User: The target is a lipoyl-binding domain-containing protein from Gammaproteobacteria.

Target sequence: MINIQLQDEAWENLEAEIEALLDEWHVKVGDTVEAEQLLASVMVVKTSFDVLAPTAGTISKLLVEAQDNFTRGQALAELREA

Starting antibody Fv, heavy and light chains: VH: QVQLVQSGAEVKKPGSSVKVSCKASGGSIKLHRISWVRQAPGQGLEWMGWIKPYFGKTNYAQKFQGRVIITADESSNTAYMELNSLKSEDTAVYYCAKERRERYGNTVYSTFGDFDIWGQGTMVTVSS VL: DIVLTQTPLSLPVSLGDQASISCRSSQSLLDNYGLSYVHWYLQKPGQSPKLLIYKTSDRFSGVPDRFSGSGSGTDFTLKISRVEAEDLGVYFCSQVTDDPRVTFGAGTKLELK

Modelled complex:
């Protein structure tokens, strides 16, 4: 079981109260994904981030809804390794 | 690294259409935002719109809304810009350009509008 | 739409001079966190534009440290501390909205006196 989150590098040089926007999900619960497959598009301060699957597996949970904000360290999804 | 190579120069009559291609090599354009920017002779740069090929999402400058169609074909790694109802003032060099991307682990990011790679440009001349 | 006004439109210099180019936005470019972004490009004759500065002040890879960018809100500046022959050409600033949607300034031609 792997927690998917926005890498800490995205938050560097940003003040602690800054939140990210989950712009779009490109997967749904139950989807099988390959390593490097696009999972989500995220925005922080006029920067978009593509969050990719670190390994092949199945999306077991989505923890943040599209168009909702989230904070540093917050898990976005759970991936069950194949 | 991605490289962008555009189709050759075209001469068109008023009222016709042109479709310019922008083929990428050295990486997939699937997750990139690809913009089209034009420059009339002796003039400045004018943004026309972008596509994010993954789901075909587009955004067009208001001036070109209704005349421009930007598409992408993931299998050929190519973006396209079609401009309809051509007029003499559409005579310009047309560029494709991509936003800068950096990778950290399983995250790839790009700042909006920081075009680091440009195609070589395609001259489109509209004359009767 | 946001309009970017560059001044001057033509900037004659001697090699070794300091050069300064202004980009002024018709609306504040500040976001909710107090950050604002302008990008700068150089276009030499017959070439595609090249990125120089992104996010107002970050130099793109390979850009010499004689180039610096600054500004916030509505007023942005590109400075060249000592102009070299390779720096001649047309400089464009650009801004981007959250959509994103892009606009460019009209350009500043840096040329020899």
């Amino acid at each position: 079981m792997i927690n998917i989150q926005l890498q800490d590098e995205a938050w560097e040089n940003l003040e602690a109260e800054i939140e990210a926007l989950l712009d779009e999900w490109h997967v749904k619960v139950g989807d099988t994904v390959e390593a490097e497959q696009l999972l989500a598009s995220v925005m922080v301060v006029k920067t978009s981030f593509d969050v990719l699957a670190p390994t092949a597996g199945t999306i077991s949970k989505l923890l943040v809804e599209a168009q909702d904000n989230f904070t540093r360290g917050q898990a976005l999804a759970e991936l069950r390794e194949a | 690294q991605v490289q962008l190579v555009q189709s050759g120069a075209e001469v068109k009559k008023p009222g016709s259409s042109v479709k310019v291609s922008c083929k990428a090599s050295g990486g997939s354009i699937k997750l990139h935002r690809i913009s089209w920017v034009r420059q009339a002779p002796g003039q400045g740069l004018e943004w026309m719109g972008w596509i994010k090929p993954y789901f075909g999402k587009t955004n067009y400058a208001q001036k070109f809304q209704g005349r421009v169609i930007i598409t992408a074909d993931e299998s050929s790694n190519t973006a396209y810009m079609e401009l309809n109802s051509l007029k003499s003032e559409d005579t310009a060099v047309y560029y494709c350009a991509k936003e800068r991307r950096e990778r950290y682990g399983n995250t790839v990011y790009s700042t909006f509008g920081d075009f680091d790679i440009w195609g070589q440009g395609t001259m489109v001349t509209v004359s009767s | 739409d946001i309009v970017l006004t560059q001044t001057p439109l033509s900037l004659p210099v001697s090699l070794g001079d300091q050069a300064s180019i202004s980009c002024r936005s018709s609306q504040s470019l500040l976001d909710n966190y107090g950050l604002s972004y302008v990008h700068w490009y150089l276009q030499k004759p017959g070439q595609s534009p090249k990125l120089l500065i992104y996010k107002t002040s970050d130099r793109f890879s390979g850009v010499p440290d004689r180039f610096s960018g600054s500004g916030s809100g509505t007023d942005f500046t590109l400075k060249i501390s000592r102009v070299e022959a390779e720096d001649l050409g047309v400089y464009f600033c650009s801004q981007v909205t959250d959509d994103p949607r892009v606009t460019f300034g009209a350009g500043t031609k840096l040329e020899l006196k």

Advisor: All structures and binding outcomes here are computed predictions, not laboratory measurements.

User: Numbering each chain sequentially, what does light Leu29→Phe/light Tyr33→Phe do?

Advisor: This step is predicted to destabilize the complex greatly, so the starting design remains the parent, the best design so far. Light Tyr33 rests against target Ile18 and Val45 and hydrogen-bonds to the Glu19 backbone, while light Leu29 only grazes target Lys46. Phenylalanine lacks tyrosine's hydroxyl, which may cost that bond, but the variant has no reliable pose to check.

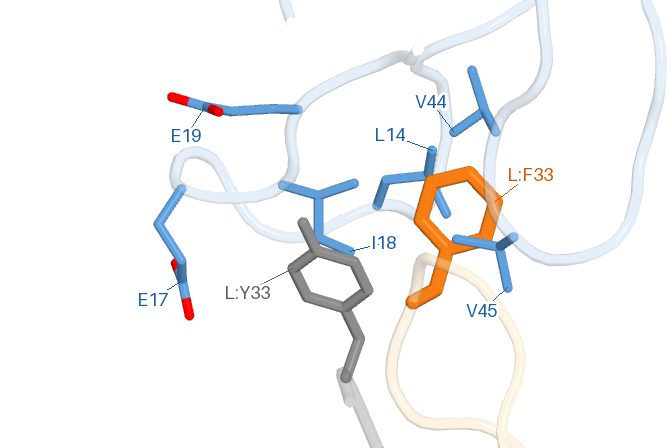
Light Tyr33→Phe laid onto the parent's pose, with the old side chain gray, the new one orange, and target residues including Ile18, Glu19 and Val45 blue. Each close-up shows one of several predicted models, with close polar atoms joined by dashes; the discussion ignores those that don't recur across predictions.

User: What about heavy Thr107→Asn/heavy Val108→Gly?

Advisor: Predicted affinity is about unchanged, and the parent stays. Heavy Thr107 lies against target Gln7 and Phe49, and heavy Val108 pairs its backbone with target Asp50. Gly108 loses that pairing and the pose shifts. Asn107 takes over hydrogen bonds to target Gln7 and Leu52 from heavy Asn106, and new contacts elsewhere may offset the losses.

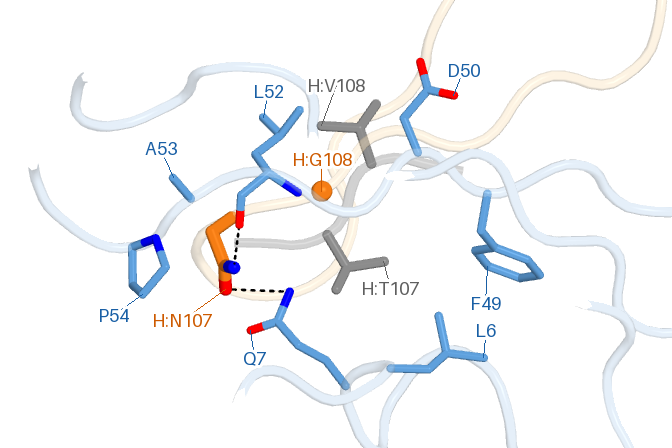
Heavy Thr107→Asn/heavy Val108→Gly beside target Gln7, Phe49, Asp50 and Leu52.

User: How does heavy Lys52→Tyr/heavy Asn106→Phe fare?

Advisor: It is a poorer predicted binder than the parent. Heavy Lys52 forms a salt bridge with target Asp50, and heavy Asn106 hydrogen-bonds to target Gln7 and Leu52. The edits remove a charge and a polar amide, but without a dependable pose neither can be singled out.

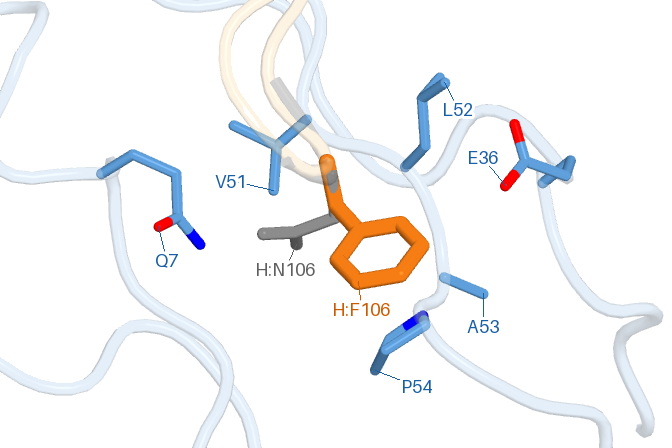
Heavy Asn106→Phe near target Gln7, Leu52 and Pro54.

User: And heavy Gly105→Val/light Tyr33→Arg?

Advisor: By the model, this variant is far less likely to bind, and its placement is uncertain. Heavy Gly105 only brushes target Gln7, but glycine may allow a loop shape that valine resists. Arginine at light 33 would put a charge against hydrophobic target Ile18 and Val45.

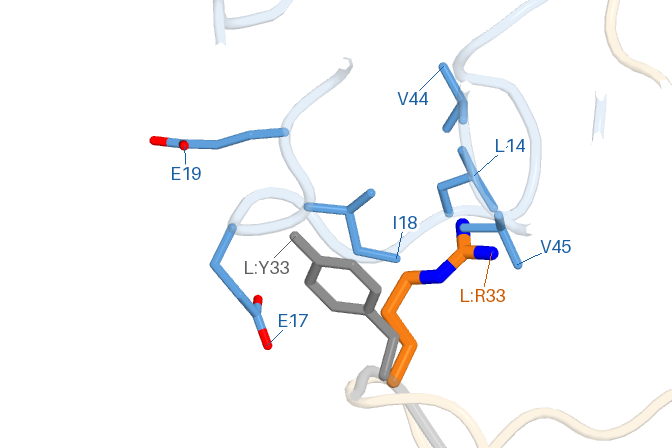
Light Tyr33→Arg laid onto the parent's pose, near target Ile18, Glu19 and Val45.

User: What comes of heavy Thr107→Val/light Val96→Tyr?

Advisor: The pair is expected to reduce affinity, and no clear pose emerges. Valine keeps threonine's shape but removes a hydroxyl near target Gln7. Light Val96 bonds to target Lys46 through its backbone, which a bulky tyrosine might displace.

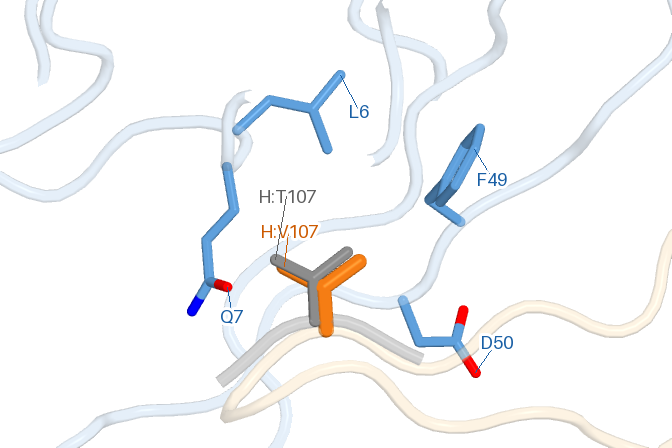
Heavy Thr107→Val beside target Gln7 and Phe49.

User: What does heavy Gly105→Pro/light Val96→Thr do?

Advisor: It is far inferior by the score. Proline restricts the backbone near target Gln7, while threonine adds polarity to the residue that bonds to target Lys46. Either could disturb its loop, though the new contacts cannot be established.

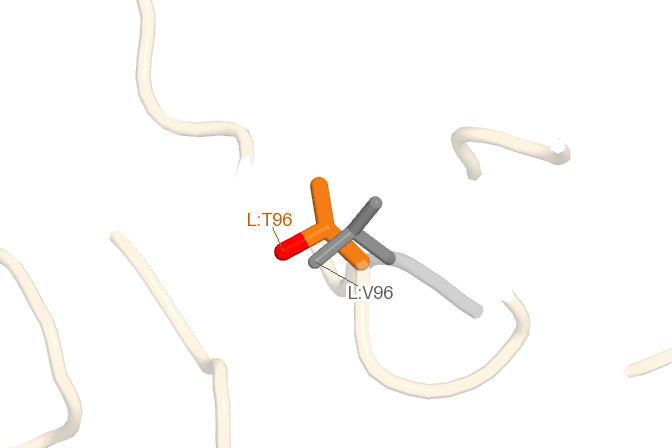
Light Val96→Thr laid onto the parent's pose, with no target residue close enough to draw.

User: How about heavy Arg103→His/light Tyr33→Trp?

Advisor: This step is predicted to destabilize the complex and leaves the pose unresolved. Histidine, shorter and mostly neutral, probably cannot keep heavy Arg103's salt bridge to target Glu36. Tryptophan stays aromatic but may not reproduce light Tyr33's bond to the target Glu19 backbone.

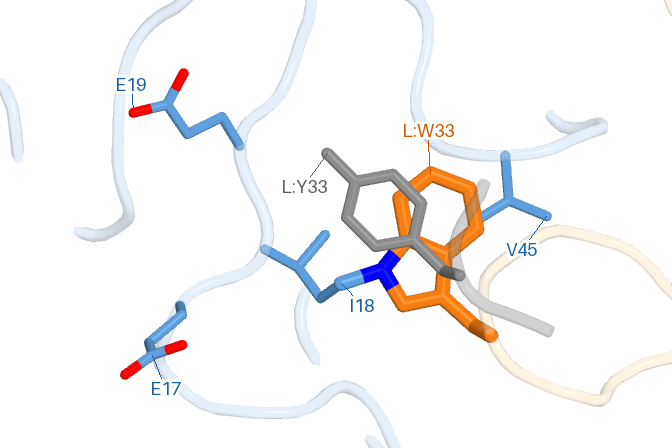
Light Tyr33→Trp near target Ile18, Glu19 and Val45.

User: What happens with heavy Leu31→Val/heavy Phe112→Tyr?

Advisor: The result is a poorer predicted binder, with no trustworthy pose. Heavy Leu31 touches target Leu38. Heavy Phe112 nestles among target Met43, Lys46, Thr47 and Ser48, pairing its backbone with Lys46. An added hydroxyl might fit badly there, or the shorter valine might lose reach.

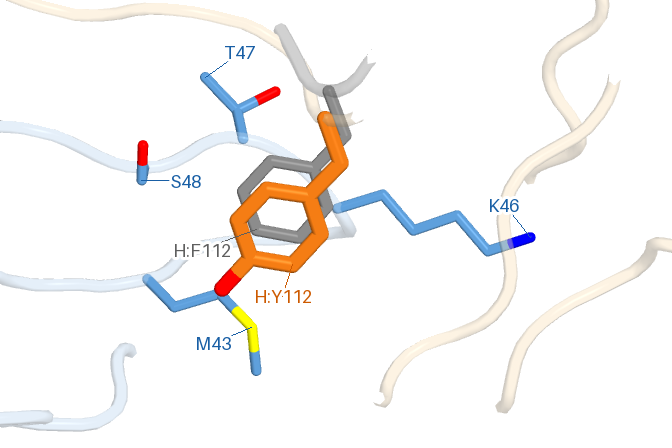
Heavy Phe112→Tyr among target Met43, Lys46, Thr47 and Ser48.

User: And heavy Leu31→Thr/heavy Phe55→Pro?

Advisor: By the score it is level with the parent, which is kept. Heavy Thr31 still meets target Leu38. Heavy Pro55 gives up the ring's contact with target His26 and only skims Glu24, and heavy Asn106 loses its bond to target Gln7. These contacts therefore seem dispensable here.

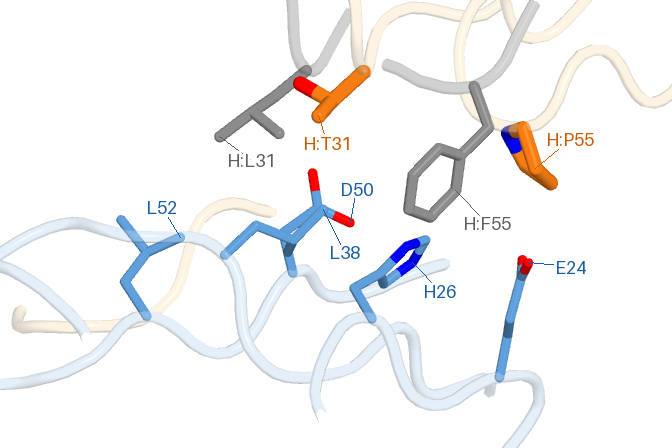
Heavy Leu31→Thr/heavy Phe55→Pro near target Glu24, His26 and Leu38.

User: At the same positions, what does heavy Leu31→Tyr/heavy Phe55→Val give?

Advisor: Binding becomes less likely, by the model. Tyrosine may be too large beside target Leu38, and valine removes the ring next to target His26. Proline also removed that ring without evident cost, so its loss alone is a weak explanation, and the pose is too uncertain to say more.

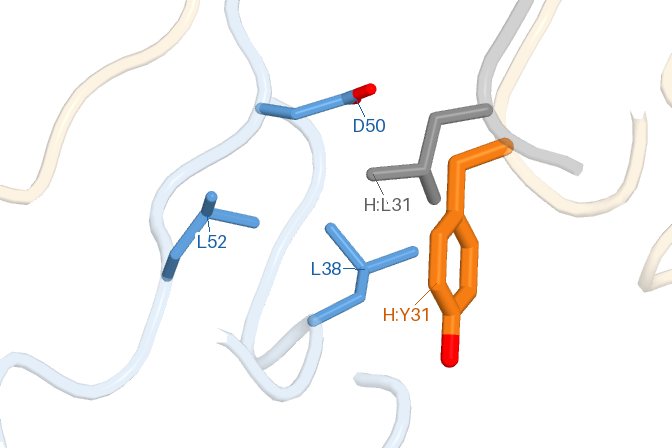
Heavy Leu31→Tyr near target Leu38, Asp50 and Leu52.

User: What about heavy Asn106→Leu/heavy Val108→Ser?

Advisor: Affinity is expected to fall sharply. In the parent, these residues pair their backbones with Leu52 and Asp50 on a target strand. Serine favors an extended backbone less than valine does, but glycine was tolerated in another pair. With no settled pose, the contacts do not explain the size of the drop.

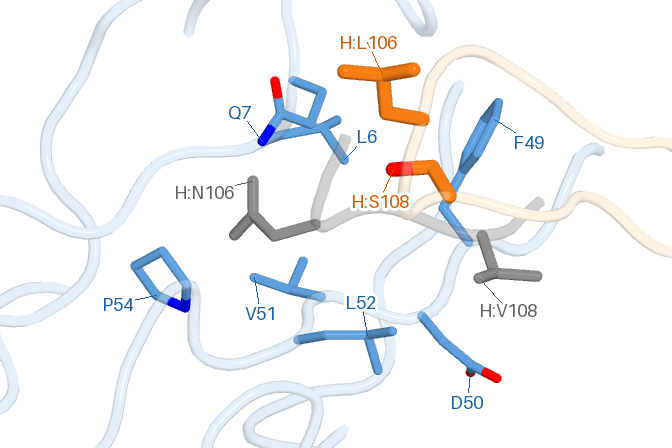
Heavy Asn106→Leu/heavy Val108→Ser beside target Gln7, Asp50 and Leu52.

User: How does heavy Ser110→Thr/light Leu29→Glu compare?

Advisor: It is a much poorer predicted binder and cannot be placed reliably. Heavy Ser110 pairs its backbone with target Ser48, where a branched side chain might crowd the fit. Light Leu29 hardly reaches target Lys46, so any harm from glutamate may arise within the antibody's own loop.

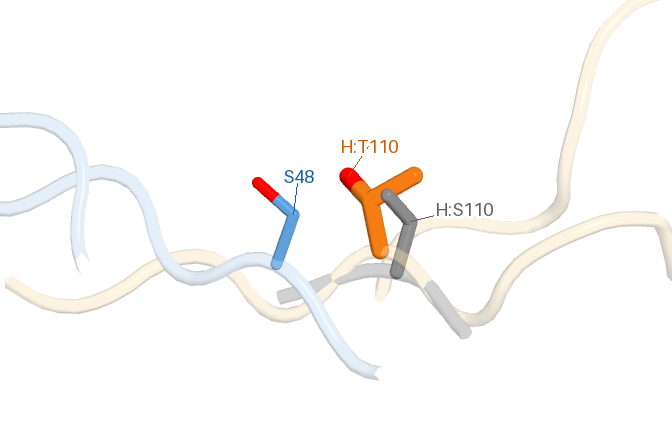
Heavy Ser110→Thr beside target Ser48.

User: What comes of heavy Tyr104→Trp/light Tyr37→Phe?

Advisor: This step is predicted to stabilize the complex, and the variant becomes the parent. Heavy Tyr104 lay against Glu9 in a target helix, and the broader tryptophan covers Ala10 too. Light Tyr37 only grazed target Val45 and Lys46, whereas Phe37 sits against Lys46, perhaps suiting the lysine's hydrocarbon stem. Heavy Leu31 loses its contact with target Leu38. Either edit could account for the gain.

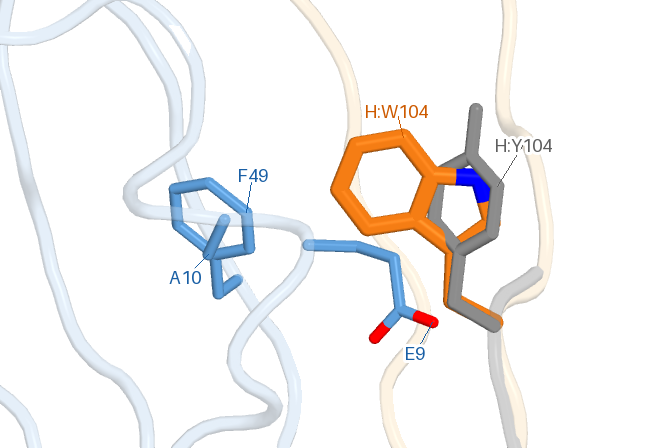
Heavy Tyr104→Trp near target Glu9, Ala10 and Phe49.

User: And heavy Trp104→Leu/light Val96→Leu?

Advisor: The model finds it far less likely to bind than the new parent and gives no firm pose. Leucine lacks the flat ring that covers target Glu9 and Ala10. Light Val96 has also changed in other losing pairs, so its backbone bond to target Lys46 may depend on valine's fit.

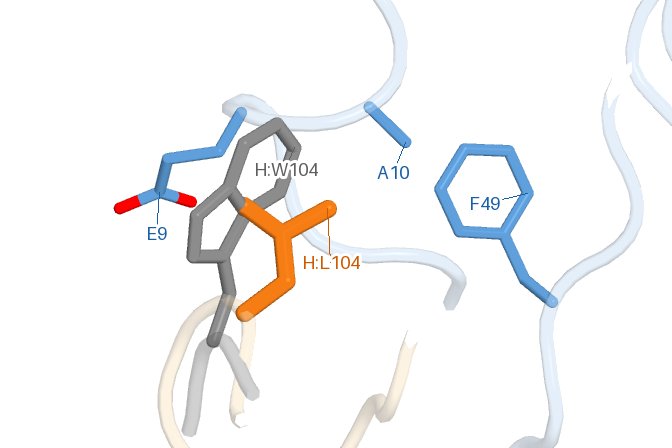
Heavy Trp104→Leu near target Glu9, Ala10 and Phe49.

User: What does heavy Asn106→Tyr/heavy Thr111→Ile do?

Advisor: It is expected to enhance affinity, and both edits carry forward. Heavy Tyr106 keeps the backbone pairing with target Leu52 and bonds to target Gln7 through its own backbone. It trades the amide's hydrogen bonds for ring contacts with target Glu36, Leu52 and Pro54. Heavy Ile111, like threonine, only brushes target Lys46 and Thr47.

The added ring surface is a plausible cause, though not an isolated one. Phenylalanine at heavy 106 appeared in a losing pair, so the hydroxyl, the partner edit or the different parent may matter.

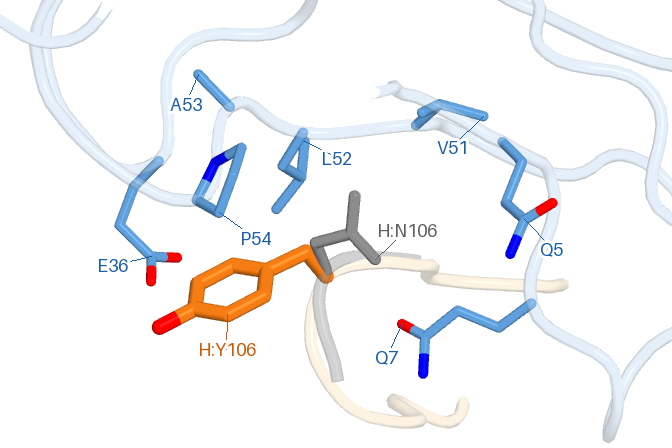
Heavy Asn106→Tyr among target Gln7, Glu36, Leu52 and Pro54.

User: How about heavy Phe55→Met/heavy Trp104→Phe?

Advisor: This variant is superior by the score and becomes the parent. Heavy Trp104 was by now touching target Glu9, Ala10 and Phe49. Phe104 keeps these and adds Gln7, suggesting that a compact ring fits well. Heavy Met55 largely withdraws from target His26, while neighboring heavy Tyr54 settles against it. The contributions of the two edits cannot be separated.

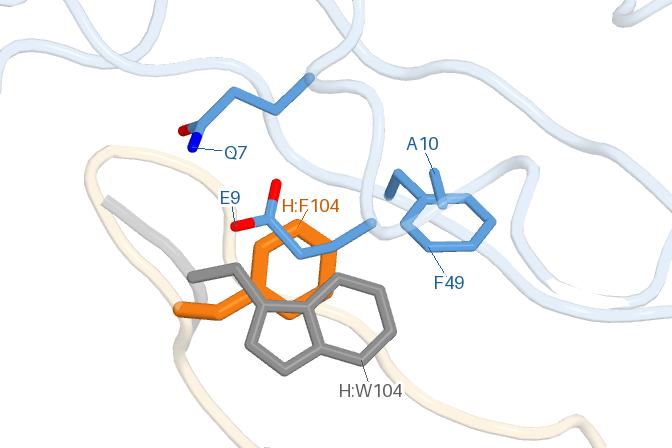
Heavy Trp104→Phe among target Gln7, Glu9, Ala10 and Phe49.

User: What happens with heavy Met55→Gly/light Pro100→Leu?

Advisor: The pair is expected to reduce affinity, so the parent stays. Heavy Gly55 loses the faint contact with target His26, while light Leu100 reaches target Met43, which proline did not. Elsewhere, heavy Arg33 bonds to target Ser48, heavy Lys52 bridges to target Asp50, and light Tyr33 meets target Val45. However, light Phe37 and Asp98 stop resting on target Lys46, which may outweigh those gains.

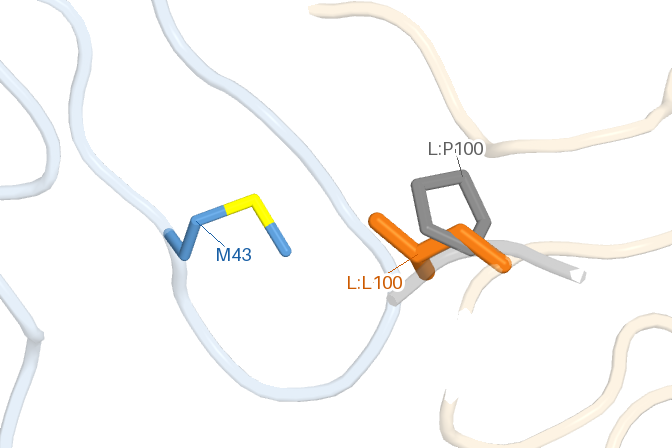
Light Pro100→Leu beside target Met43.

User: Which design is best overall?

Advisor: It carries heavy Phe55→Met/heavy Tyr104→Phe/heavy Asn106→Tyr/heavy Thr111→Ile/light Tyr37→Phe. It is a far better predicted binder than the start, with a confidently modelled interface.

Final sequence: VH: QVQLVQSGAEVKKPGSSVKVSCKASGGSIKLHRISWVRQAPGQGLEWMGWIKPYMGKTNYAQKFQGRVIITADESSNTAYMELNSLKSEDTAVYYCAKERRERFGYTVYSIFGDFDIWGQGTMVTVSS VL: DIVLTQTPLSLPVSLGDQASISCRSSQSLLDNYGLSFVHWYLQKPGQSPKLLIYKTSDRFSGVPDRFSGSGSGTDFTLKISRVEAEDLGVYFCSQVTDDPRVTFGAGTKLELK

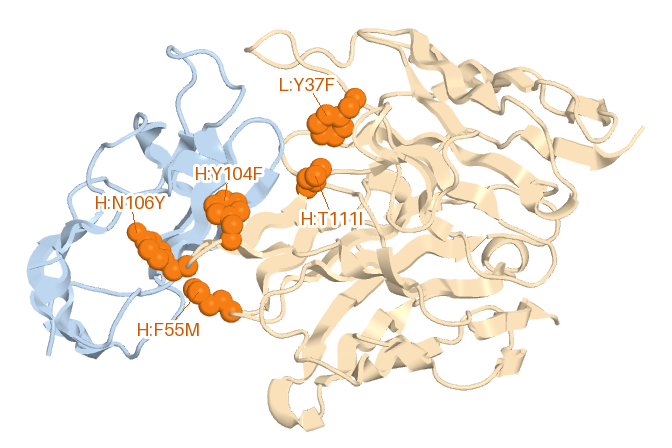
The whole final complex, with the target pale blue, the binder pale orange and side chains that differ from the start as orange spheres.

User: What does this target want from a binder?

Advisor: The predictions favor a heavy-chain CDR3 loop running along the target's strand, with heavy 106, 108, 110 and 112 pairing their backbones with target Leu52, Asp50, Ser48 and Lys46. Aromatic side chains add surface: heavy Phe104 by the target helix, heavy Tyr106 over target Leu52 and Pro54, heavy Tyr109 on target Thr47 and Phe49, and heavy Phe112 by target Met43. Heavy Arg101 and Arg103 supply positive charges for target Asp50 and Glu36, while heavy Leu31 and Tyr54 cover target Leu38.

On the light chain, they favor Tyr33 against target Ile18 and Glu19, hydrophobic Leu35 on target Val45, and Phe37, Val96 and Asp98 around target Lys46.

They argue against replacing light Leu29, Tyr33 or Val96, replacing heavy Gly105, removing the ring at heavy 104, or giving up the contacts around target Lys46 for others. Because every step pairs two edits, these preferences at single positions remain inferences.